Student: Which surface of the target does this antibody cover?

Tutor: The target is a quercetin dioxygenase-like cupin family protein, and the antibody covers an early strand, a histidine-bearing loop with its neighbours, and the tail. All structures and binding changes here are computed, not observed.

Student: The target sequence is: MDRVTTDDRSPSTVAEGVSLADLARGERASMKFWRVEPGSTLPTHSHGNEQIGYVISGALTAVLADGTRPLPAGTSYAFESGELHGAENRGDEPAMGIGVLSPPRDAPDWGDGGE

The starting antibody Fv is: VH: EVQLVESGGGLVQPGGSLRLSCAASGFTIRGHIMHWVRQAPGKGLEWVASIVVNPYRTYYADSVKGRFTISADTSKNTAYLQMNSLRAEDTAVYYCARFNDFSFDYWGQGTLVTVSS VL: DIQMTQSPSSLSASVGDRVTITCRASQRVYDIDYLAWYQQKPGKAPKLLIYSDSNLESGVPSRFSGSRSGTDFTLTISSLQPEDFATYYCQQMSYDQIATFGQGTKVEIK

Predicted structure:
Amino acid sequence: MDRVTTDDRSPSTVAEGVSLADLARGERASMKFWRVEPGSTLPTHSHGNEQIGYVISGALTAVLADGTRPLPAGTSYAFESGELHGAENRGDEPAMGIGVLSPPRDAPDWGDGGE
Amino acid sequence: EVQLVESGGGLVQPGGSLRLSCAASGFTIRGHIMHWVRQAPGKGLEWVASIVVNPYRTYYADSVKGRFTISADTSKNTAYLQMNSLRAEDTAVYYCARFNDFSFDYWGQGTLVTVSS
Amino acid sequence: DIQMTQSPSSLSASVGDRVTITCRASQRVYDIDYLAWYQQKPGKAPKLLIYSDSNLESGVPSRFSGSRSGTDFTLTISSLQPEDFATYYCQQMSYDQIATFGQGTKVEIK
């Protein structure tokens, strides 16, 4: 059993106002906590990992190849393998949630003790 | 089958212009990020430019900013690199490449651009 | 700007040898970036070997592996084969869509 709380992890900044932290990890999936500050954007990208997620608080706007989709708190979402996606927080409060990736995805090892 | 085919290379004098094309098949460029990467003769790889086709966004290496323009025509499933004010140091094989997972999973065979008097 | 420095610039090795190529990033702009390794044979386009630091691209032999510690990245060929004669490039990219390549390492078979 792998048990991790958000307070056990140092977040990693991936873009201005956007951070990720590694949470629980299994053999076939990993979970991350994400936080997007007001007005911040996670740039459009893709990866082979399928990703499902859930918005815990605040609201996020998903930016997709065919438009945008609002993701208010309480919304779950899924990005297929290779699907182009980004995110914006168009609100005035932090947006926070979790993402689960399969296969697992690790943060880079910077050698400074973070995960 | 994913394929990328570059064309439009050739010999051009300094200060001239050239437009490269990258025809994609086996996928639609609208749902992807496309890049140009070049390689001078006997030298290493150098990233040149990228385009997110939708939502539209472009990125350029400092060495080409203001001179090169990356673009795409989704109706032709083709990316382009417009190269203006060419210099001898722009002489290279130009590859187009497809982004996935912060790397380039498919490359074309390249098209040679020679800038000399 | 990030610079990627590969070491060595070239090496000679025998079939069956373990070969290690390193790549070092000059700085870290954000806490997360991703590394890839490419193989290029003369007259050919580069071929992706390793993505996201250590994941083997489909069809790439298991003798290839990648690892990372901080700003130091390593490509290892556990038992060099004749078809592994090539030049190898590391590449870094983050969410800004700007890719930076190392200068390359030429591997020659003795």
């Amino acid at each position: 059993m792998d048990r991790v709380t958000t307070d056990d992890r140092s977040p990693s900044t991936v873009a201005e106002g956007v951070s990720l932290a590694d949470l629980a990890r299994g053999e076939r999936a990993s979970m991350k906590f994400w936080r997007v500050e007001p007005g911040s954007t996670l740039p459009t990208h893709s990866h082979g990992n399928e990703q499902i997620g859930y918005v815990i608080s605040g609201a996020l706007t998903a930016v997709l190849a065919d438009g945008t989709r609002p993701l208010p708190a309480g919304t779950s979402y899924a990005f297929e393998s290779g699907e182009l996606h980004g995110a914006e927080n168009r609100g005035d409060e932090p947006a926070m949630g979790i993402g689960v990736l399969s296969p697992p995805r690790d943060a880079p090892d910077w050698g400074d003790g973070g995960e | 089958e994913v394929q990328l085919v570059e064309s439009g290379g050739g010999l051009v004098q300094p200060g001239g212009s050239l437009r490269l094309s990258c025809a994609a098949s086996g996928f639609t460029i609208r749902g992807h990020i496309m890049h140009w990467v070049r390689q001078a003769p006997g030298k290493g790889l150098e990233w040149v430019a990228s385009i997110v086709v939708n939502p539209y966004r472009t990125y350029y290496a400092d060495s080409v900013k203001g001179r090169f323009t990356i673009s795409a025509d989704t109706s032709k499933n083709t990316a382009y690199l417009q190269m203006n004010s060419l210099r001898a140091e722009d002489t290279a094989v130009y590859y187009c490449a497809r982004f996935n997972d912060f790397s380039f999973d498919y490359w074309g065979q390249g098209t040679l651009v020679t800038v000399s008097s | 700007d990030i610079q990627m420095t590969q070491s060595p610039s070239s090496l000679s090795a025998s079939v069956g040898d373990r070969v290690t190529i390193t790549c070092r990033a000059s700085q870290r702009v954000y806490d997360i970036d991703y590394l890839a390794w490419y193989q290029q044979k003369p007259g050919k386009a580069p071929k992706l070997l390793i993505y996201s630091d250590s994941n083997l691209e489909s069809g790439v032999p298991s003798r290839f592996s990648g690892s990372r510690s901080g700003t130091d990245f390593t490509l290892t060929i556990s038992s060099l084969q004749p078809e592994d004669f090539a030049t190898y490039y590391c590449q870094q990219m983050s969410y800004d869509q700007i890719a930076t390549f190392g200068q390359g390492t030429k591997v020659e078979i003795k």

Numbering runs sequentially along each chain, and residues without a chain label are the target's. What about tyrosine in place of heavy-chain Pro55, with asparagine in place of light-chain Arg28?

Tutor: The proline, in CDR-H2, rests on Val63; the arginine, in CDR-L1, lies against Trp110 and pairs with Asp112. Predicted binding is far weaker. No reliable pose emerges, so neither replacement can be singled out.

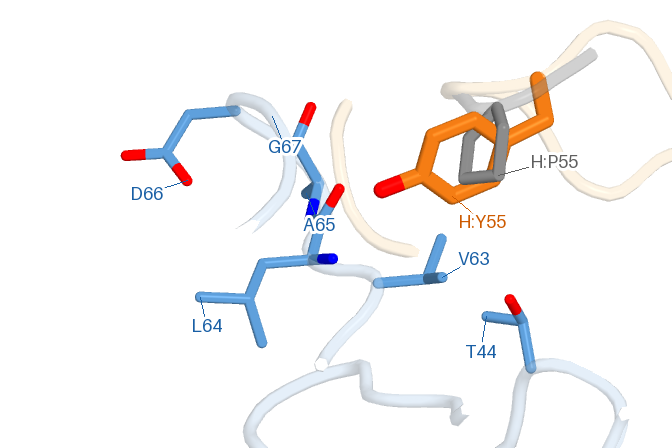
Tyrosine in place of heavy-chain Pro55, overlaid on the earlier pose near Val63, with the old side chain gray, the new orange and the target blue. In every panel, a dashed line is a polar contact in that particular model; only those that persist from model to model count as bonds in the text.

Student: And serine in place of heavy-chain Gly31, with valine in place of heavy-chain Pro55?

Tutor: The glycine, in CDR-H1, grazes Ala65 and Leu84, and the proline meets Val63. This mutant comes out behind in the prediction, its placement uncertain. Valine is hydrophobic too, but may miss proline's hold on the loop's shape.

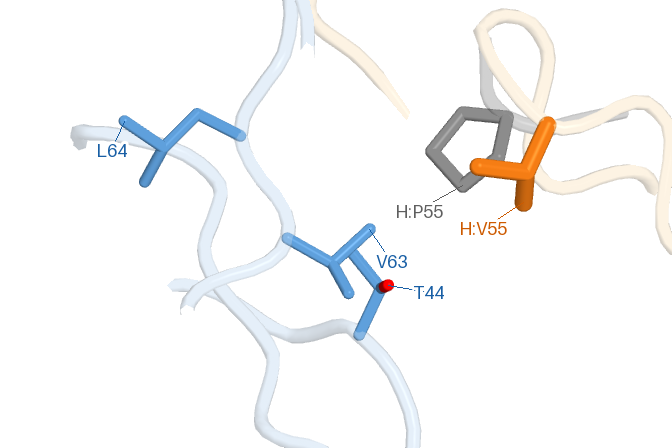
Valine in place of heavy-chain Pro55, near Thr44, Val63 and Leu64.

Student: Leucine in place of heavy-chain Pro55, and threonine in place of light-chain Asp31?

Tutor: Besides the proline's contact with Val63, this involves an aspartate that touches Ser12 and hydrogen-bonds to Thr13's backbone and Trp110. Predicted binding is much weaker, with no dependable pose. Branched threonine might disturb that bonding network.

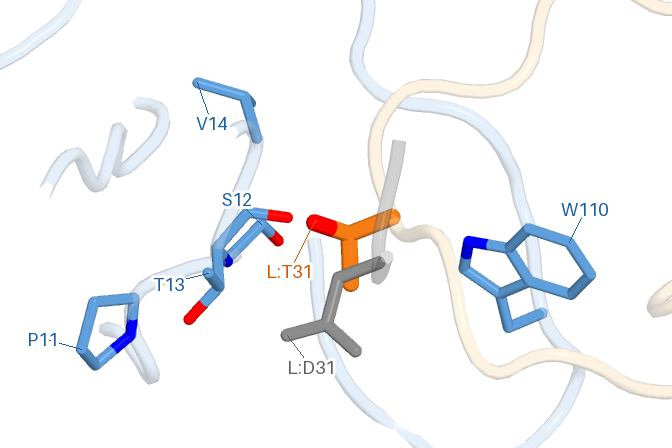
Threonine in place of light-chain Asp31, overlaid near Ser12, Thr13 and Trp110.

Student: Isoleucine in place of heavy-chain Phe99, and proline in place of light-chain Ile32?

Tutor: The phenylalanine, in CDR-H3, lies against His45 and Ser46; the original isoleucine meets Ser12, Val14 and Pro108. The prediction is about level. The new residues only brush Ser46 and Val14 respectively, suggesting that neither original side chain is essential.

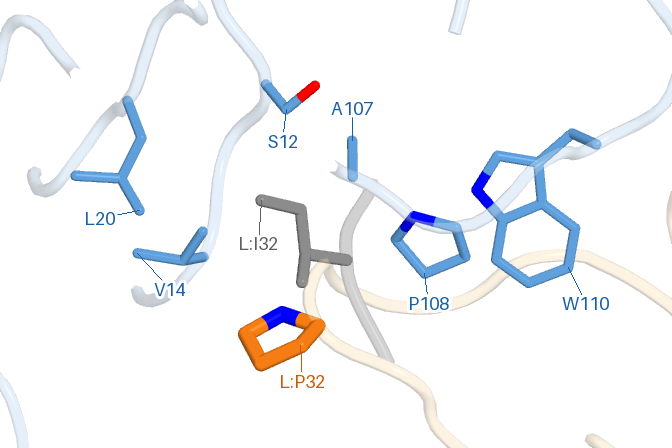
Proline in place of light-chain Ile32, near Ser12, Val14 and Pro108.

Student: How about phenylalanine in place of heavy-chain Ile33, with serine in place of light-chain Arg28?

Tutor: The isoleucine sits against Thr44 and Leu84, the arginine against Trp110 and Asp112. The pair comes out far behind in the prediction. There is no trustworthy pose, though a ring could crowd the isoleucine's space.

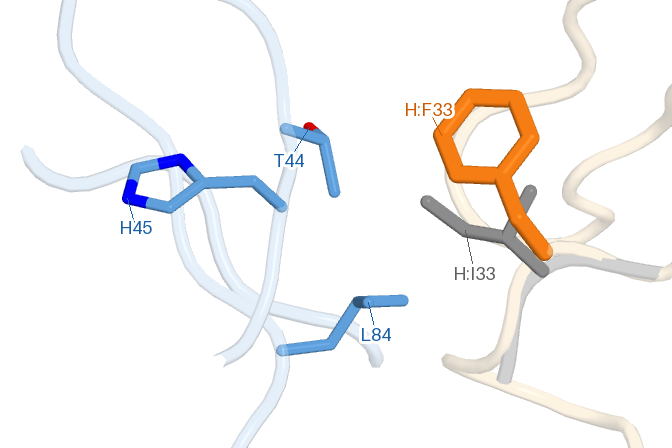
Phenylalanine in place of heavy-chain Ile33, overlaid near Thr44, His45 and Leu84.

Student: Glutamine in place of heavy-chain Asn54, and arginine in place of light-chain Tyr95?

Tutor: The asparagine hydrogen-bonds to Ala65's backbone, while the tyrosine, in CDR-L3, nestles among Val14, Leu42, Pro43 and His45. Predicted binding is far weaker, and the pose is unresolved. That largely nonpolar patch probably suits a ring better than a charge.

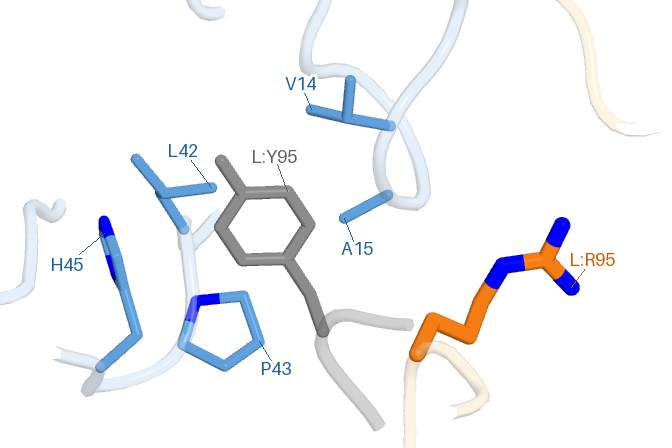
Arginine in place of light-chain Tyr95, overlaid near Val14, Leu42, Pro43 and His45.

Student: What of aspartate in place of light-chain Tyr95, with glycine in place of light-chain Ser52?

Tutor: The tyrosine occupies that same patch, and the serine, in CDR-L2, just reaches Arg105. This mutant falls far behind in the prediction, without a credible pose. Both charges fare badly here, consistent with the ring mattering, although neither appears alone.

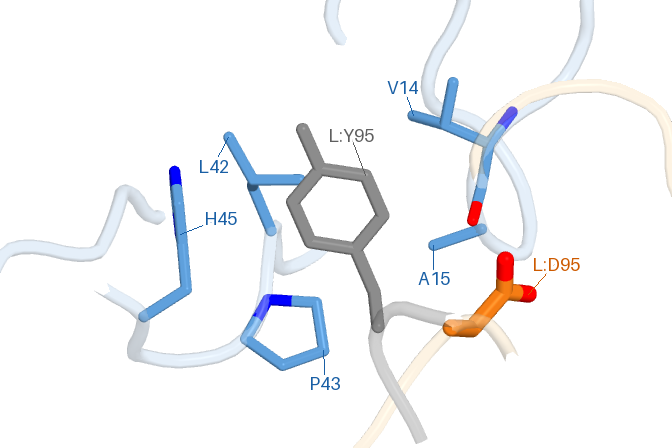
Aspartate in place of light-chain Tyr95, overlaid near Val14, Leu42 and His45.

Student: Leucine in place of heavy-chain Pro55, and serine in place of heavy-chain Phe102?

Tutor: These touch Val63 and His45 respectively. Predicted binding is much weaker, again without a settled pose. Serine cannot supply an aromatic face for the histidine, but every mutant lacking this proline also does poorly, so either could be responsible.

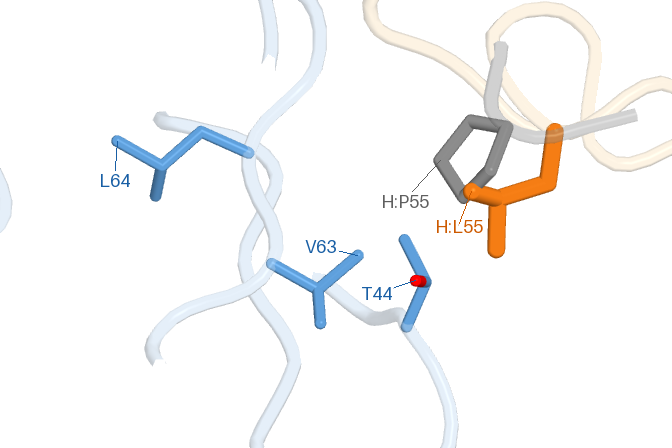
Leucine in place of heavy-chain Pro55, overlaid near Thr44 and Val63.

Student: Valine in place of heavy-chain Gly31, and aspartate in place of light-chain Ile32?

Tutor: The glycine skims Ala65 and Leu84; the isoleucine contacts Ser12, Val14 and Pro108. Predicted binding is essentially unchanged, so the starting antibody remains the working design. Valine skims the same residues and aspartate keeps Val14, suggesting that both positions are tolerant.

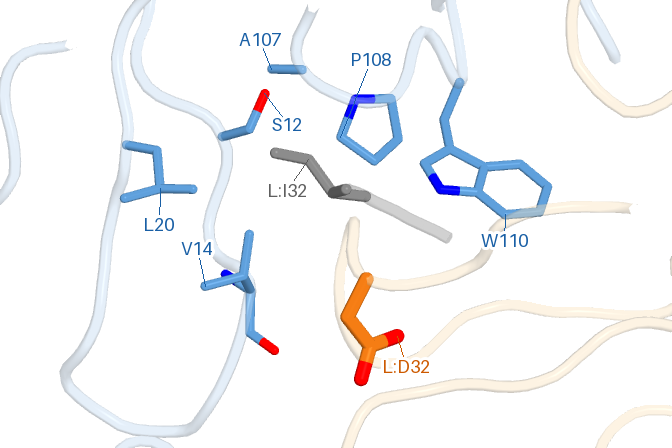
Aspartate in place of light-chain Ile32, near Ser12, Val14 and Pro108.

Student: Tyrosine in place of heavy-chain Ile33, and arginine in place of light-chain Asp31?

Tutor: The isoleucine meets Thr44 and Leu84, and the aspartate bonds to Thr13 and Trp110. The prediction puts this far behind, with no convincing pose. Crowding by the ring or disruption of those bonds could explain it.

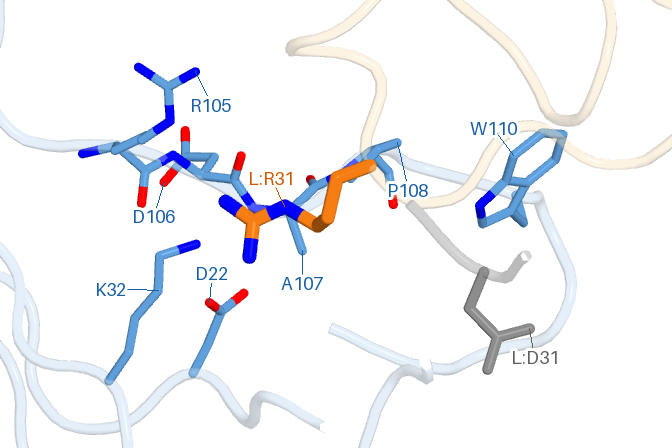
Arginine in place of light-chain Asp31, overlaid near Arg105, Pro108 and Trp110.

Student: Serine in place of heavy-chain Gly31, with leucine in place of light-chain Arg28?

Tutor: The glycine lightly touches Ala65 and Leu84; the arginine engages Trp110 and Asp112. This comes out ahead in the prediction and becomes the working design. Serine makes the same light contacts, and leucine makes no lasting ones. Heavy-chain Asn100 and Asp101 gain hydrogen bonds to the backbones of His47 and Gly48, while the latter loses its Arg105 salt bridge. These changes don't clearly explain the gain, but serine's tolerance points to valine as its earlier pairing's problem.

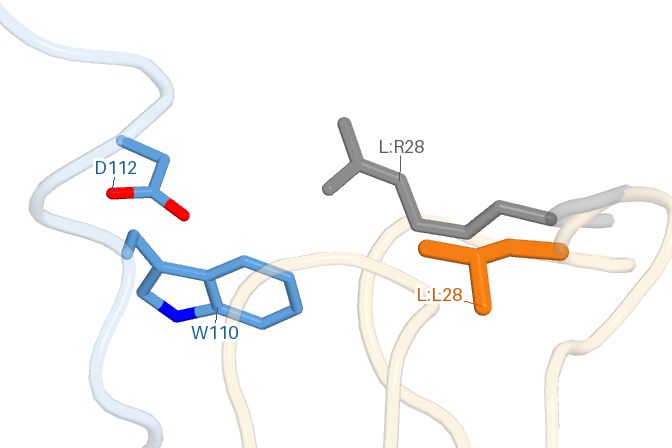
Leucine in place of light-chain Arg28, near Trp110 and Asp112.

Student: From there, threonine in place of heavy-chain Ser31, and alanine in place of light-chain Ser54?

Tutor: The first serine grazes Ala65 and Leu84; the second hydrogen-bonds to Asp106. The mutant comes out level in the prediction and is not kept. Threonine settles against Ala65 while alanine cannot make the hydrogen bond, so the effects may cancel.

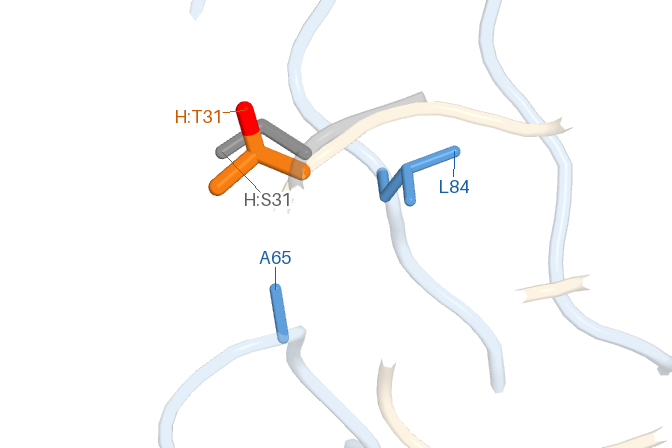
Threonine in place of heavy-chain Ser31, near Ala65 and Leu84.

Student: Phenylalanine in place of heavy-chain Asn100, and arginine in place of light-chain Leu28?

Tutor: The asparagine hydrogen-bonds to Ser46 and His47's backbone; the leucine has no consistent partner. Predicted binding is stronger, and both replacements join the working design. Phenylalanine lies against Gly48, whose lack of a side chain may let a ring approach closely. Arginine regains Trp110 and Asp112, and heavy-chain Asp101 regains Arg105, so the ring cannot take sole credit.

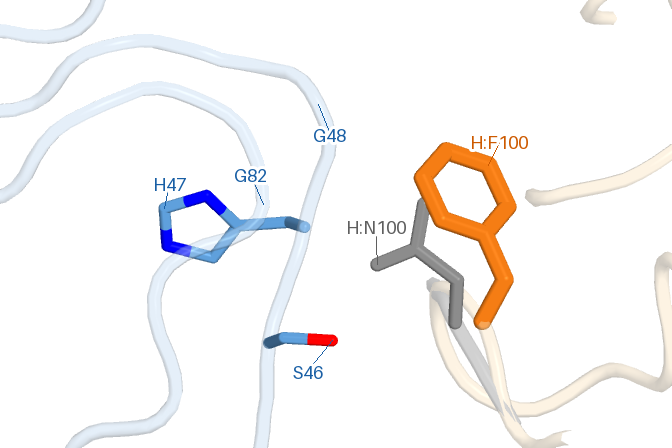
Phenylalanine in place of heavy-chain Asn100, near Ser46, His47 and Gly48.

Student: And glutamate in place of both heavy-chain Phe99 and light-chain Ile32?

Tutor: The phenylalanine contacts His45 and Ser46; the isoleucine now meets Ser12, Val14, Ala107 and Pro108. The mutant comes out ahead in the prediction, and both replacements stay. The heavy-chain glutamate merely brushes Ser46, the light-chain one keeps Val14 and Pro108, and heavy-chain Arg30 reaches Ala65. Neither glutamate forms a salt bridge with the target, and the contacts leave the gain largely unexplained.

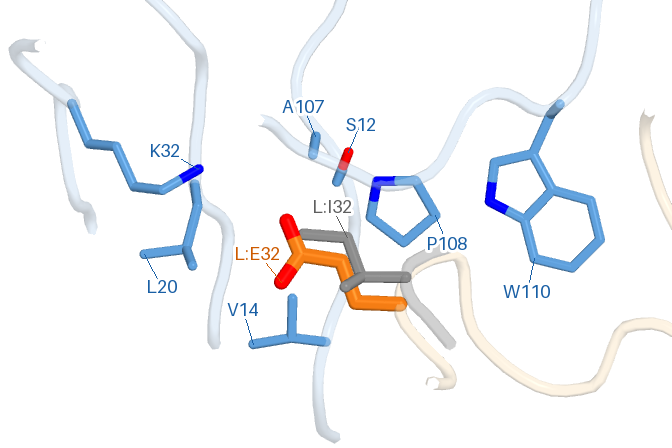
Glutamate in place of light-chain Ile32, near Val14, Lys32 and Pro108.

Student: Which design is best overall?

Tutor: That one, with heavy-chain Ser31, Glu99 and Phe100 and light-chain Glu32. Its predicted binding is far stronger than the start's, with a confidently modelled interface.

Its sequence is: VH: EVQLVESGGGLVQPGGSLRLSCAASGFTIRSHIMHWVRQAPGKGLEWVASIVVNPYRTYYADSVKGRFTISADTSKNTAYLQMNSLRAEDTAVYYCAREFDFSFDYWGQGTLVTVSS VL: DIQMTQSPSSLSASVGDRVTITCRASQRVYDEDYLAWYQQKPGKAPKLLIYSDSNLESGVPSRFSGSRSGTDFTLTISSLQPEDFATYYCQQMSYDQIATFGQGTKVEIK

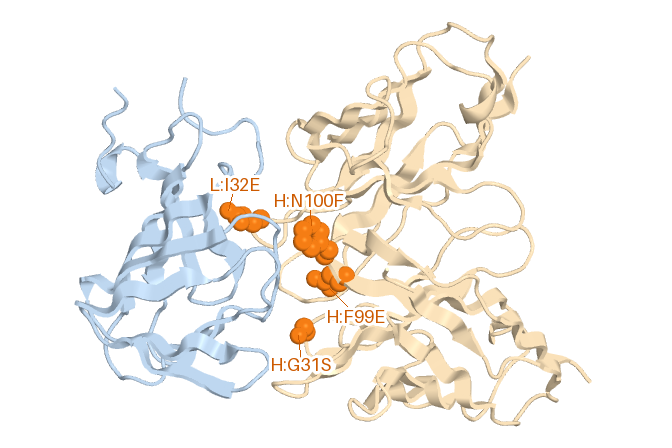
The final complex, target pale blue and binder pale orange, with side chains that differ from the start as orange spheres.

Student: So what does this target want?

Tutor: The predictions favor aromatic rings around the histidine loop: light-chain Tyr95 by Val14 and Leu42, heavy-chain Phe102 on His45, and heavy-chain Phe100 on His47 and Gly48. They favor compact nonpolar residues at heavy-chain Ile33 and Pro55, against Thr44, Leu84 and Val63. Light-chain Asp31 and heavy-chain Asn54 supply hydrogen bonds to the target's backbone, while heavy-chain Asp101 and light-chain Arg28 complement Arg105 and Asp112, though that arginine is not indispensable. Heavy-chain positions 31 and 99 and light-chain position 32 accept varied side chains.

With the caution that every replacement comes paired, the predictions argue against rings at heavy-chain 33, charges at light-chain 95, and replacing heavy-chain Pro55 or light-chain Asp31.